Interviewer: The target is a DUF1492 domain-containing protein, and the site is a mostly helical surface that also takes in both ends of its chain. The binder is a nanobody.

Target: MTVKDYLYSVRVSDKLIRTKEHELSKLRLNIAQVSVKQNEPVKTSGVNDPMRIVDRIADLQAEINREIDNLVRLKTEIRSKINALDDYRYIAILTEYYINCQRWEDIAESMEMSVRHTLRLHGEALQAFRKKFDFS

Starting nanobody, numbered sequentially: QLQLVESGGGLVQPGGSLRLSCEASGFTVGSENMAWYRQAPGKQRELVAFIIFNGMTAYADSVKGRFTISRDNAKNTVYLQMNSLRPEDTAIYYCAKKEGVDPRSKPAYWGKGTPVTVSS

Predicted structure:
């Protein structure tokens, strides 16, 4: 795992959680629509059984919660290493991009730099991180 | 209580293949950071393959392109597919659970190991 892959793992996890939250939202909308259609007594079992949808919602929610817990631990680990760097510009750029999941354009604006200079500084920050923590 | 049970080790000729299995109990492998380590006689344990909770993987340079780590969450099992085996792959292989995602951190929990011997 390269230094960039290690740091980027936060952004990967964030994206995967958002995808699962989107699926959960769809399942909850589906059960609400099923409940509205079933003003009459319901005798269903099988794939479209409301109880199966509720079970899927519960399972997916538990999975999301575990992944959020994992993401918090991951951020804590990576933030600790980033904060050990000796240059505040490296700390700021790695934190904003990898921990806070900001866009390059927004980071560049906040640091009062061009996007090109921001990307160059990011490359320097990765090299400093790789060297300090002996990444390949 | 946590338990890691490795299996699938044995004697194999150079160029052959083996698939190691690590069945976990007491936790869900799909939510954790799991690794395979190996220890050759007279050497320290070394990381072979690593899979973190989000599915990202890492490999030792000596096994890249030959070994593949994977998991099956339904069976709560982690696999190591070992292809194109060489005599230098001879070692005891250990399944491990890691608390963090840094490949270089020490594992929190180890299995008992499964021996692999590659010789003609």
């Amino acid at each position: 795992m390269t230094v960039k892959d290690y740091l980027y793992s936060v952004r990967v996890s964030d994206k995967l959680i958002r995808t699962k939250e989107h699926e959960l939202s769809k399942l909850r909308l589906n059960i609400a629509q099923v409940s509205v259609k079933q003003n009459e007594p319901v005798k269903t079992s099988g794939v479209n059984d409301p109880m199966r949808i509720v079970d899927r919602i519960a399972d997916l929610q538990a999975e999301i919660n575990r992944e959020i817990d994992n993401l918090v631990r991951l951020k804590t680990e990576i933030r600790s290493k980033i904060n050990a760097l000796d240059d505040y510009r490296y700390i700021a750029i790695l934190t904003e991009y990898y921990i806070n999941c900001q866009r390059w354009e927004d980071i560049a604006e906040s640091m009062e730099m061009s996007v090109r200079h921001t990307l160059r500084l990011h490359g320097e920050a990765l090299q400093a991180f790789r060297k300090k923590f002996d990444f390949s | 209580q946590l338990q890691l049970v490795e299996s699938g080790g044995g004697l194999v000729q150079p160029g052959g293949s083996l698939r190691l299995s690590c069945e976990a109990s007491g936790f869900t492998v799909g939510s954790e950071n799991m690794a395979w380590y190996r220890q050759a006689p007279g050497k320290q344990r070394e990381l072979v393959a690593f899979i973190i909770f989000n599915g990202m993987t890492a490999y030792a340079d000596s096994v890249k392109g030959r070994f593949t780590i994977s998991r099956d969450n339904a069976k709560n099992t982690v696999y190591l597919q070992m292809n194109s085996l060489r005599p230098e792959d001879t070692a005891i292989y250990y399944c491990a659970k890691k608390e963090g995602v840094d490949p270089r951190s020490k594992p929190a929990y180890w299995g008992k190991g499964t021996p692999v011997t590659v010789s003609s």

How do they meet?

Designer: Every structure and verdict on binding here is computed, with no experiment behind it. In CDR1, Ser31 hydrogen-bonds to target Arg66 and Asn70. In CDR2, Phe53 rests against target Ser13, Asn70 and Leu74, Asn54 hydrogen-bonds to target Ser9 and Ser13, and Met56 and Ala58 add packing. CDR3 reaches target Tyr6, Leu74, Lys81 and the C-terminal tail.

Interviewer: What does swapping binder arginine 104 to asparagine do?

Designer: It is predicted to be strongly beneficial. Arg104 hydrogen-bonds to the backbone of target Phe133 and Asp134 and leans on Phe135. Asn104 keeps the Asp134 bond, while binder Pro103 takes up the packing against Phe135. The shorter side chain may let CDR3 settle closer. This candidate becomes the parent, the design that new swaps build on.

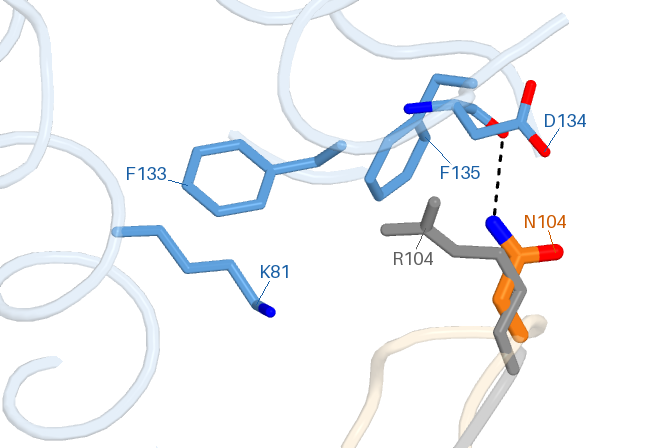
Arginine 104 to asparagine, old side chain gray and new orange, with target Lys81, Phe133, Asp134 and Phe135 in blue. These views use one predicted model apiece and draw its polar contacts as dashes; some don't hold up in repeat predictions, and the text doesn't count them.

Interviewer: And valine 101 to phenylalanine, with proline 107 to lysine?

Designer: Predicted affinity is higher, so both carry forward. Phe101 keeps target Leu74 and trades Tyr6 for packing against Arg73 and Glu77. Binder Glu99 gains a backbone hydrogen bond to target Arg73, while binder Asp102 leaves Tyr6. Position 107 makes no lasting contact either way, though neither swap is isolated.

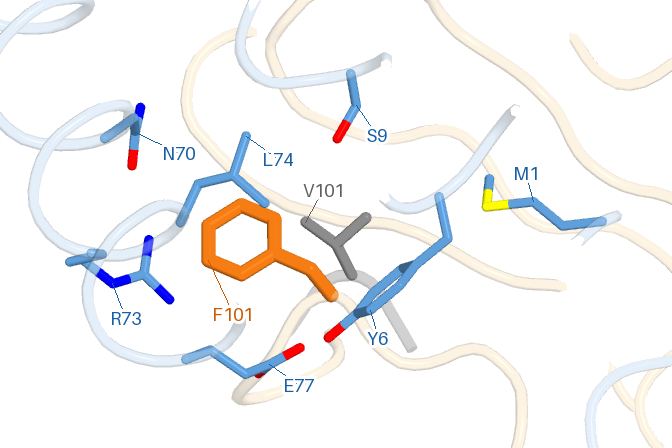
Valine 101 to phenylalanine, near target Tyr6, Arg73, Leu74 and Glu77.

Interviewer: Phenylalanine 53 to glycine and alanine 58 to glycine, in CDR2?

Designer: Predicted affinity is much lower. Gly53 only grazes target Asn70, giving up the ring's contacts with Ser13 and Leu74, and Gly58 lets go of target Met1. Lost nonpolar packing and a floppier backbone could both contribute.

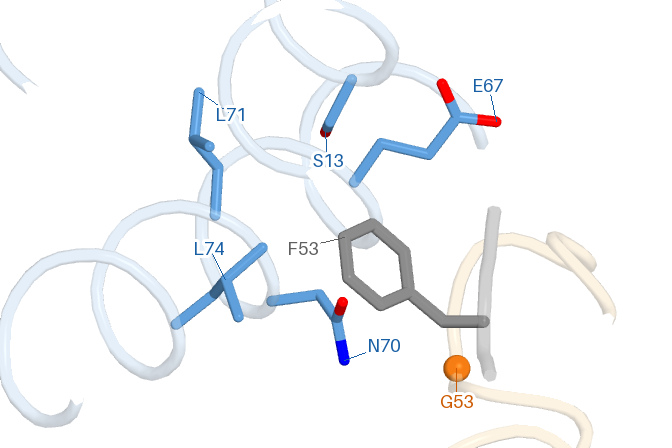
Phenylalanine 53 to glycine, near target Ser13, Asn70 and Leu74.

Interviewer: Methionine 56 to tryptophan, tyrosine 59 to methionine and glycine 100 to lysine?

Designer: Together they are predicted to be deleterious. Trp56 covers target Asp5, Ser9 and Val12 as methionine does, Met59 brushes target Met1, and Lys100 lies against target Glu77. However, binder Phe53 loses target Leu74 and binder Asn54 loses its bond to Ser9, suggesting that CDR2 shifts.

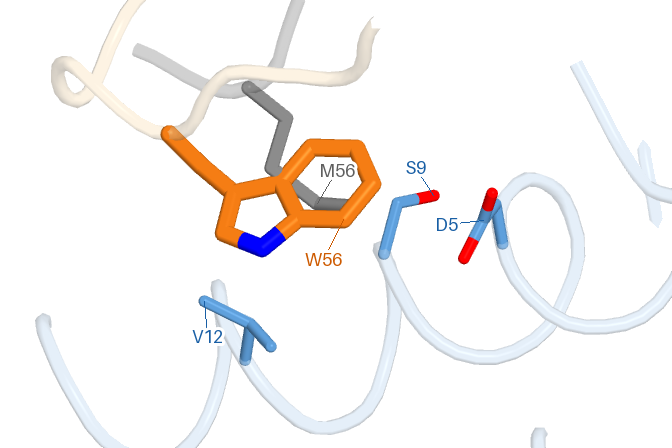
Methionine 56 to tryptophan, near target Asp5, Ser9 and Val12.

Interviewer: What about serine 31 to histidine, asparagine 33 to tyrosine and proline 103 to methionine?

Designer: Predicted affinity falls sharply, and the nanobody cannot be placed reliably. In the parent, Ser31 makes hydrogen bonds, Asn33 skims target Arg73, and Pro103 sits against target Met1 and Phe135. All three replacements are bulkier, but there are no dependable new contacts to show which matters.

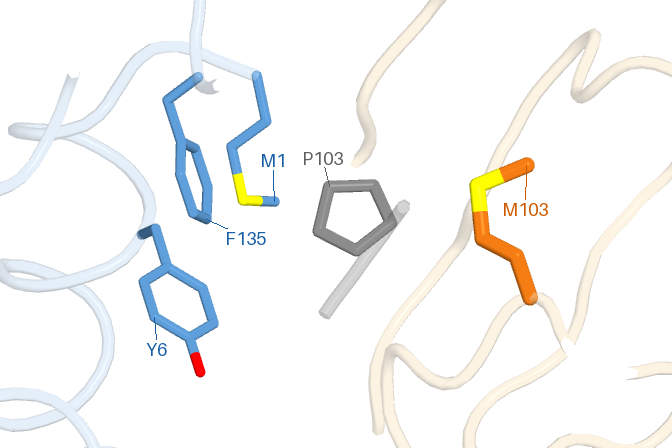
Proline 103 to methionine, overlaid on the parent's pose, near target Met1, Tyr6 and Phe135.

Interviewer: Alanine 58 to isoleucine with glutamate 99 to serine?

Designer: This candidate is predicted to be strongly deleterious. Ile58 still meets target Met1, but Ser99 lacks the backbone bond to target Arg73. Binder Phe53 and Asn54 again lose target Leu74 and Ser9 respectively, so the cost may be spread across both loops.

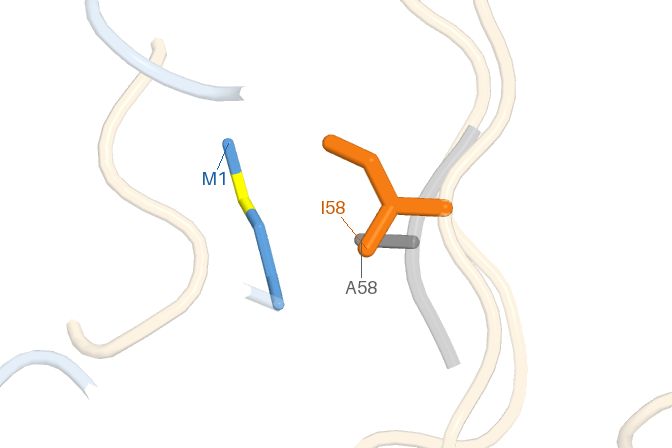
Alanine 58 to isoleucine, beside target Met1.

Interviewer: Methionine 56 to isoleucine with phenylalanine 101 to valine?

Designer: Expected affinity is far lower, and no trustworthy arrangement emerges. Earlier designs accommodate Val101, so suspicion leans toward branched isoleucine, which may fit target Asp5, Ser9 and Val12 less well than flexible methionine.

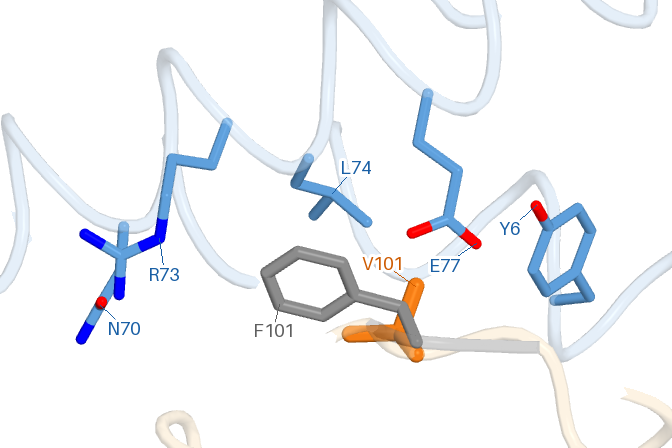
Phenylalanine 101 to valine, near target Tyr6, Arg73, Leu74 and Glu77.

Interviewer: How do asparagine 33 to tyrosine and aspartate 102 to asparagine fare?

Designer: The pair is predicted to be highly deleterious, leaving the binding position uncertain. Asp102 forms a salt bridge with target Lys81, which neutral asparagine cannot reproduce. Yet Tyr33 also appears in an earlier candidate that cannot be placed, so either swap could be responsible.

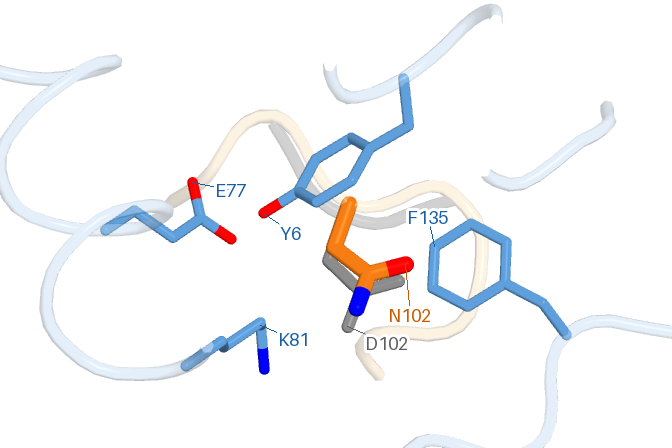
Aspartate 102 to asparagine, near target Glu77, Lys81 and Phe135.

Interviewer: Serine 31 to asparagine, alanine 58 to glutamate and aspartate 102 to serine?

Designer: Predicted affinity drops steeply, again without a credible complex. Ser102 has no charge to offer target Lys81, and Glu58 would bring one beside the nonpolar side chain of target Met1. Both are plausible costs, inseparable here from the change at 31.

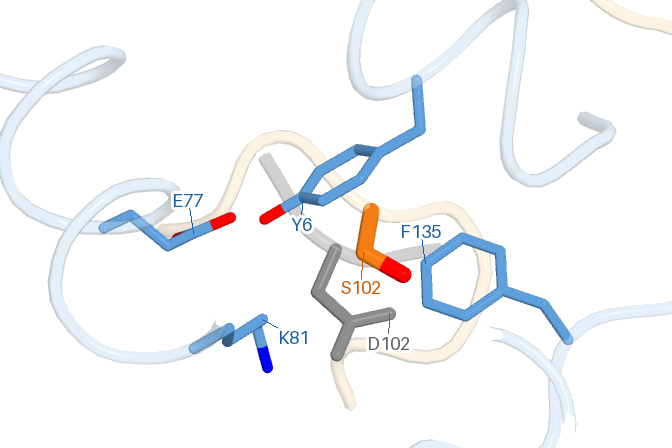
Aspartate 102 to serine, near target Glu77, Lys81 and Phe135.

Interviewer: Threonine 57 to glutamate and asparagine 104 to glutamate?

Designer: They lower predicted affinity. Glu57 loses a faint touch on target Met1, and Glu104 exchanges the hydrogen bond to target Asp134 for packing against Phe135. Glutamate's side chain cannot donate a hydrogen bond as asparagine's and arginine's can, which may matter beside this acidic tail.

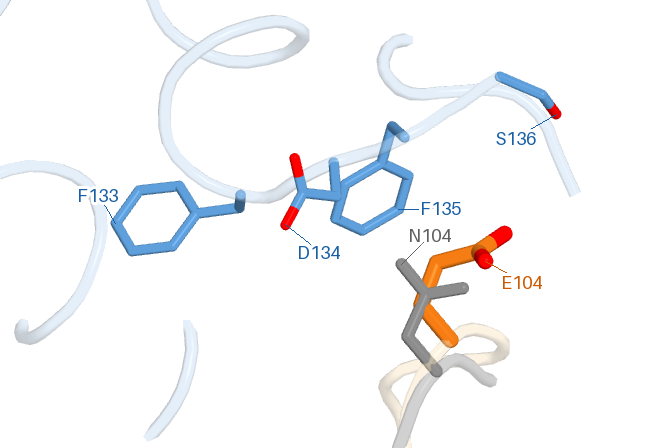
Asparagine 104 to glutamate, near target Phe133, Asp134 and Phe135.

Interviewer: Threonine 57 to valine, glycine 100 to histidine and phenylalanine 101 to valine?

Designer: The combination is predicted to be beneficial and becomes the parent. His100 lies against target Glu77, which glycine hardly reaches. Val101 contacts target Met1, Tyr6 and Leu74, and binder Asp102 regains Tyr6, although binder Glu99 loses its bond to Arg73. Val57 has no persistent contact. CDR3 may fit better overall, but no single swap can take the credit.

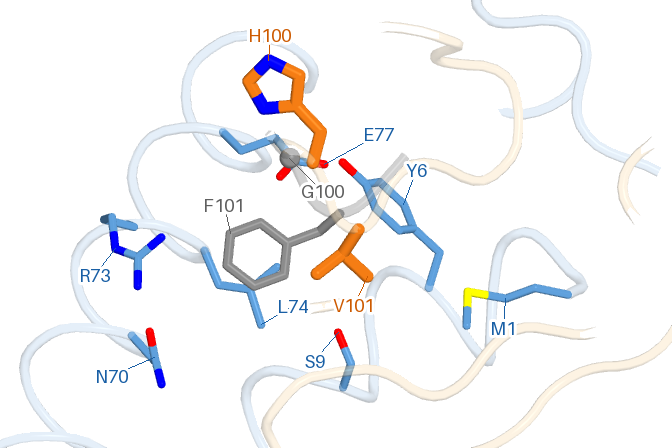
Phenylalanine 101 to valine and glycine 100 to histidine, near target Met1, Tyr6, Leu74 and Glu77.

Interviewer: What about methionine 56 to tryptophan alone?

Designer: Predicted affinity is lower. Trp56 keeps target Ser9 and Val12 and adds Asp5, but binder Asn54 loses its bond to the Ser9 backbone, as in the other tryptophan candidate. The large ring probably displaces its neighbour.

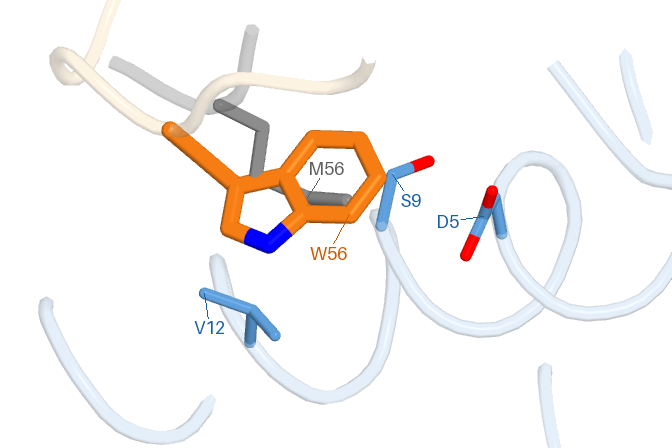
Methionine 56 to tryptophan, beside target Asp5, Ser9 and Val12.

Interviewer: Methionine 56 to arginine with histidine 100 to asparagine?

Designer: That is predicted to be markedly deleterious. Arg56 gains a salt bridge and a hydrogen bond with target Asp5 but leaves Val12, while Asn100 still meets target Glu77. Losing nonpolar contact may hurt, though the contacts hardly explain so large a drop.

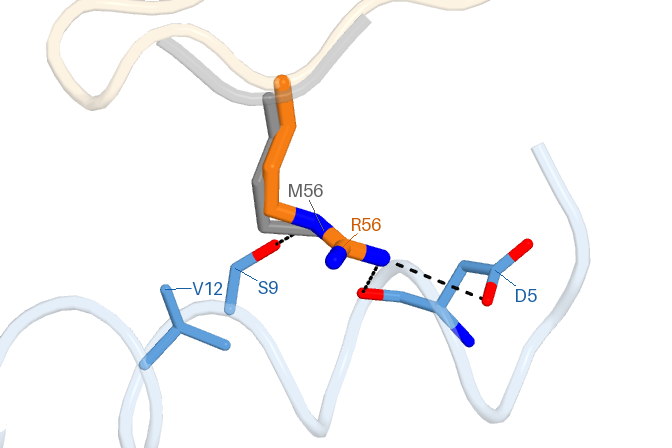
Methionine 56 to arginine, near target Asp5, Ser9 and Val12.

Interviewer: Serine 31 to arginine, histidine 100 to alanine and proline 103 to leucine?

Designer: Modelled affinity is much lower. Arg31 brings a positive charge close to target Arg66, Ala100 scarcely reaches target Glu77, and Leu103 gives up proline's snug contact with target Met1 and Phe135. Repulsion and lost packing may add together.

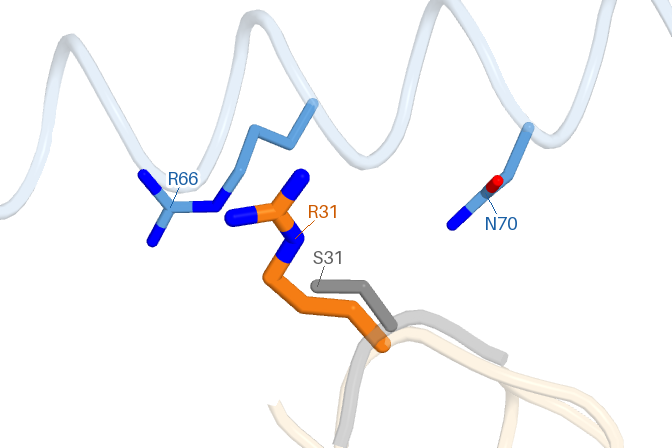
Serine 31 to arginine, near target Arg66 and Asn70.

Interviewer: Isoleucine 52 to leucine with histidine 100 to glycine?

Designer: The prediction is strongly deleterious, with no reliable placement. Ile52 only brushes target Met1 and Ser9, but may support CDR2's shape. Glycine removes the side chain lying against target Glu77, yet earlier parents tolerate Gly100, so the cause remains unclear.

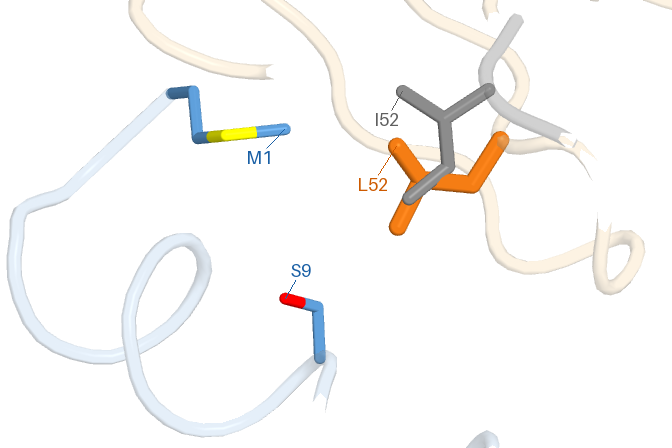
Isoleucine 52 to leucine, near target Met1 and Ser9.

Interviewer: Serine 31 to leucine with valine 101 to tyrosine?

Designer: Predicted affinity is lower, so the parent stays. Leu31 keeps the backbone bond to target Asn70 and adds contact with Arg66. Tyr101 hydrogen-bonds to target Asn70 and reaches Arg73, but abandons Met1 and Tyr6. Those losses may outweigh the gains, though Leu31 could also contribute.

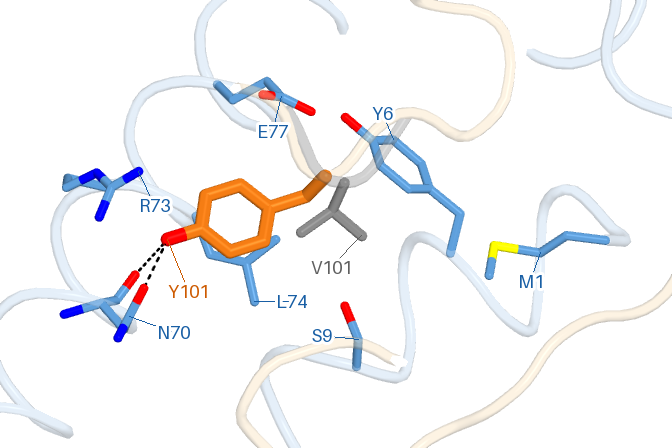
Valine 101 to tyrosine, near target Met1, Tyr6, Asn70 and Arg73.

Interviewer: Which design is best overall?

Designer: The one carrying threonine 57 to valine, glycine 100 to histidine, arginine 104 to asparagine and proline 107 to lysine. Its interface is confidently modelled, and its predicted affinity is far higher than the starting nanobody's.

Its sequence: QLQLVESGGGLVQPGGSLRLSCEASGFTVGSENMAWYRQAPGKQRELVAFIIFNGMVAYADSVKGRFTISRDNAKNTVYLQMNSLRPEDTAIYYCAKKEHVDPNSKKAYWGKGTPVTVSS

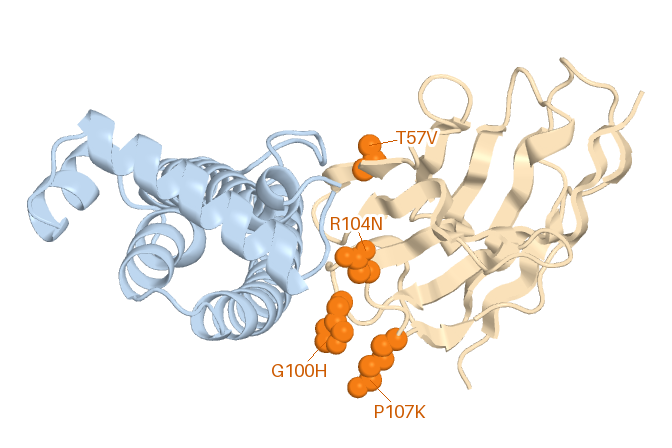
The final complex, target pale blue and binder pale orange, with side chains that differ from the start as orange spheres.

Interviewer: What does this target want from a binder?

Designer: In CDR2, the predictions favor aromatic Phe53 against target Leu74, Asn54 hydrogen-bonding to target Ser9 and Ser13, and flexible, nonpolar Met56 over target Val12. In CDR3, they favor His100 against target Glu77, a hydrophobic residue at 101 on target Leu74, acidic Asp102 facing target Lys81, compact Pro103 against target Phe135, and a short hydrogen-bond donor at 104, the only gain traced to a single swap.

They argue against tryptophan at 56. Less certainly, since those swaps come in groups, they disfavor enlarging Ser31 or Asn33, replacing Ala58, removing the ring at 53 or the charge at 102, and putting an acid at 104.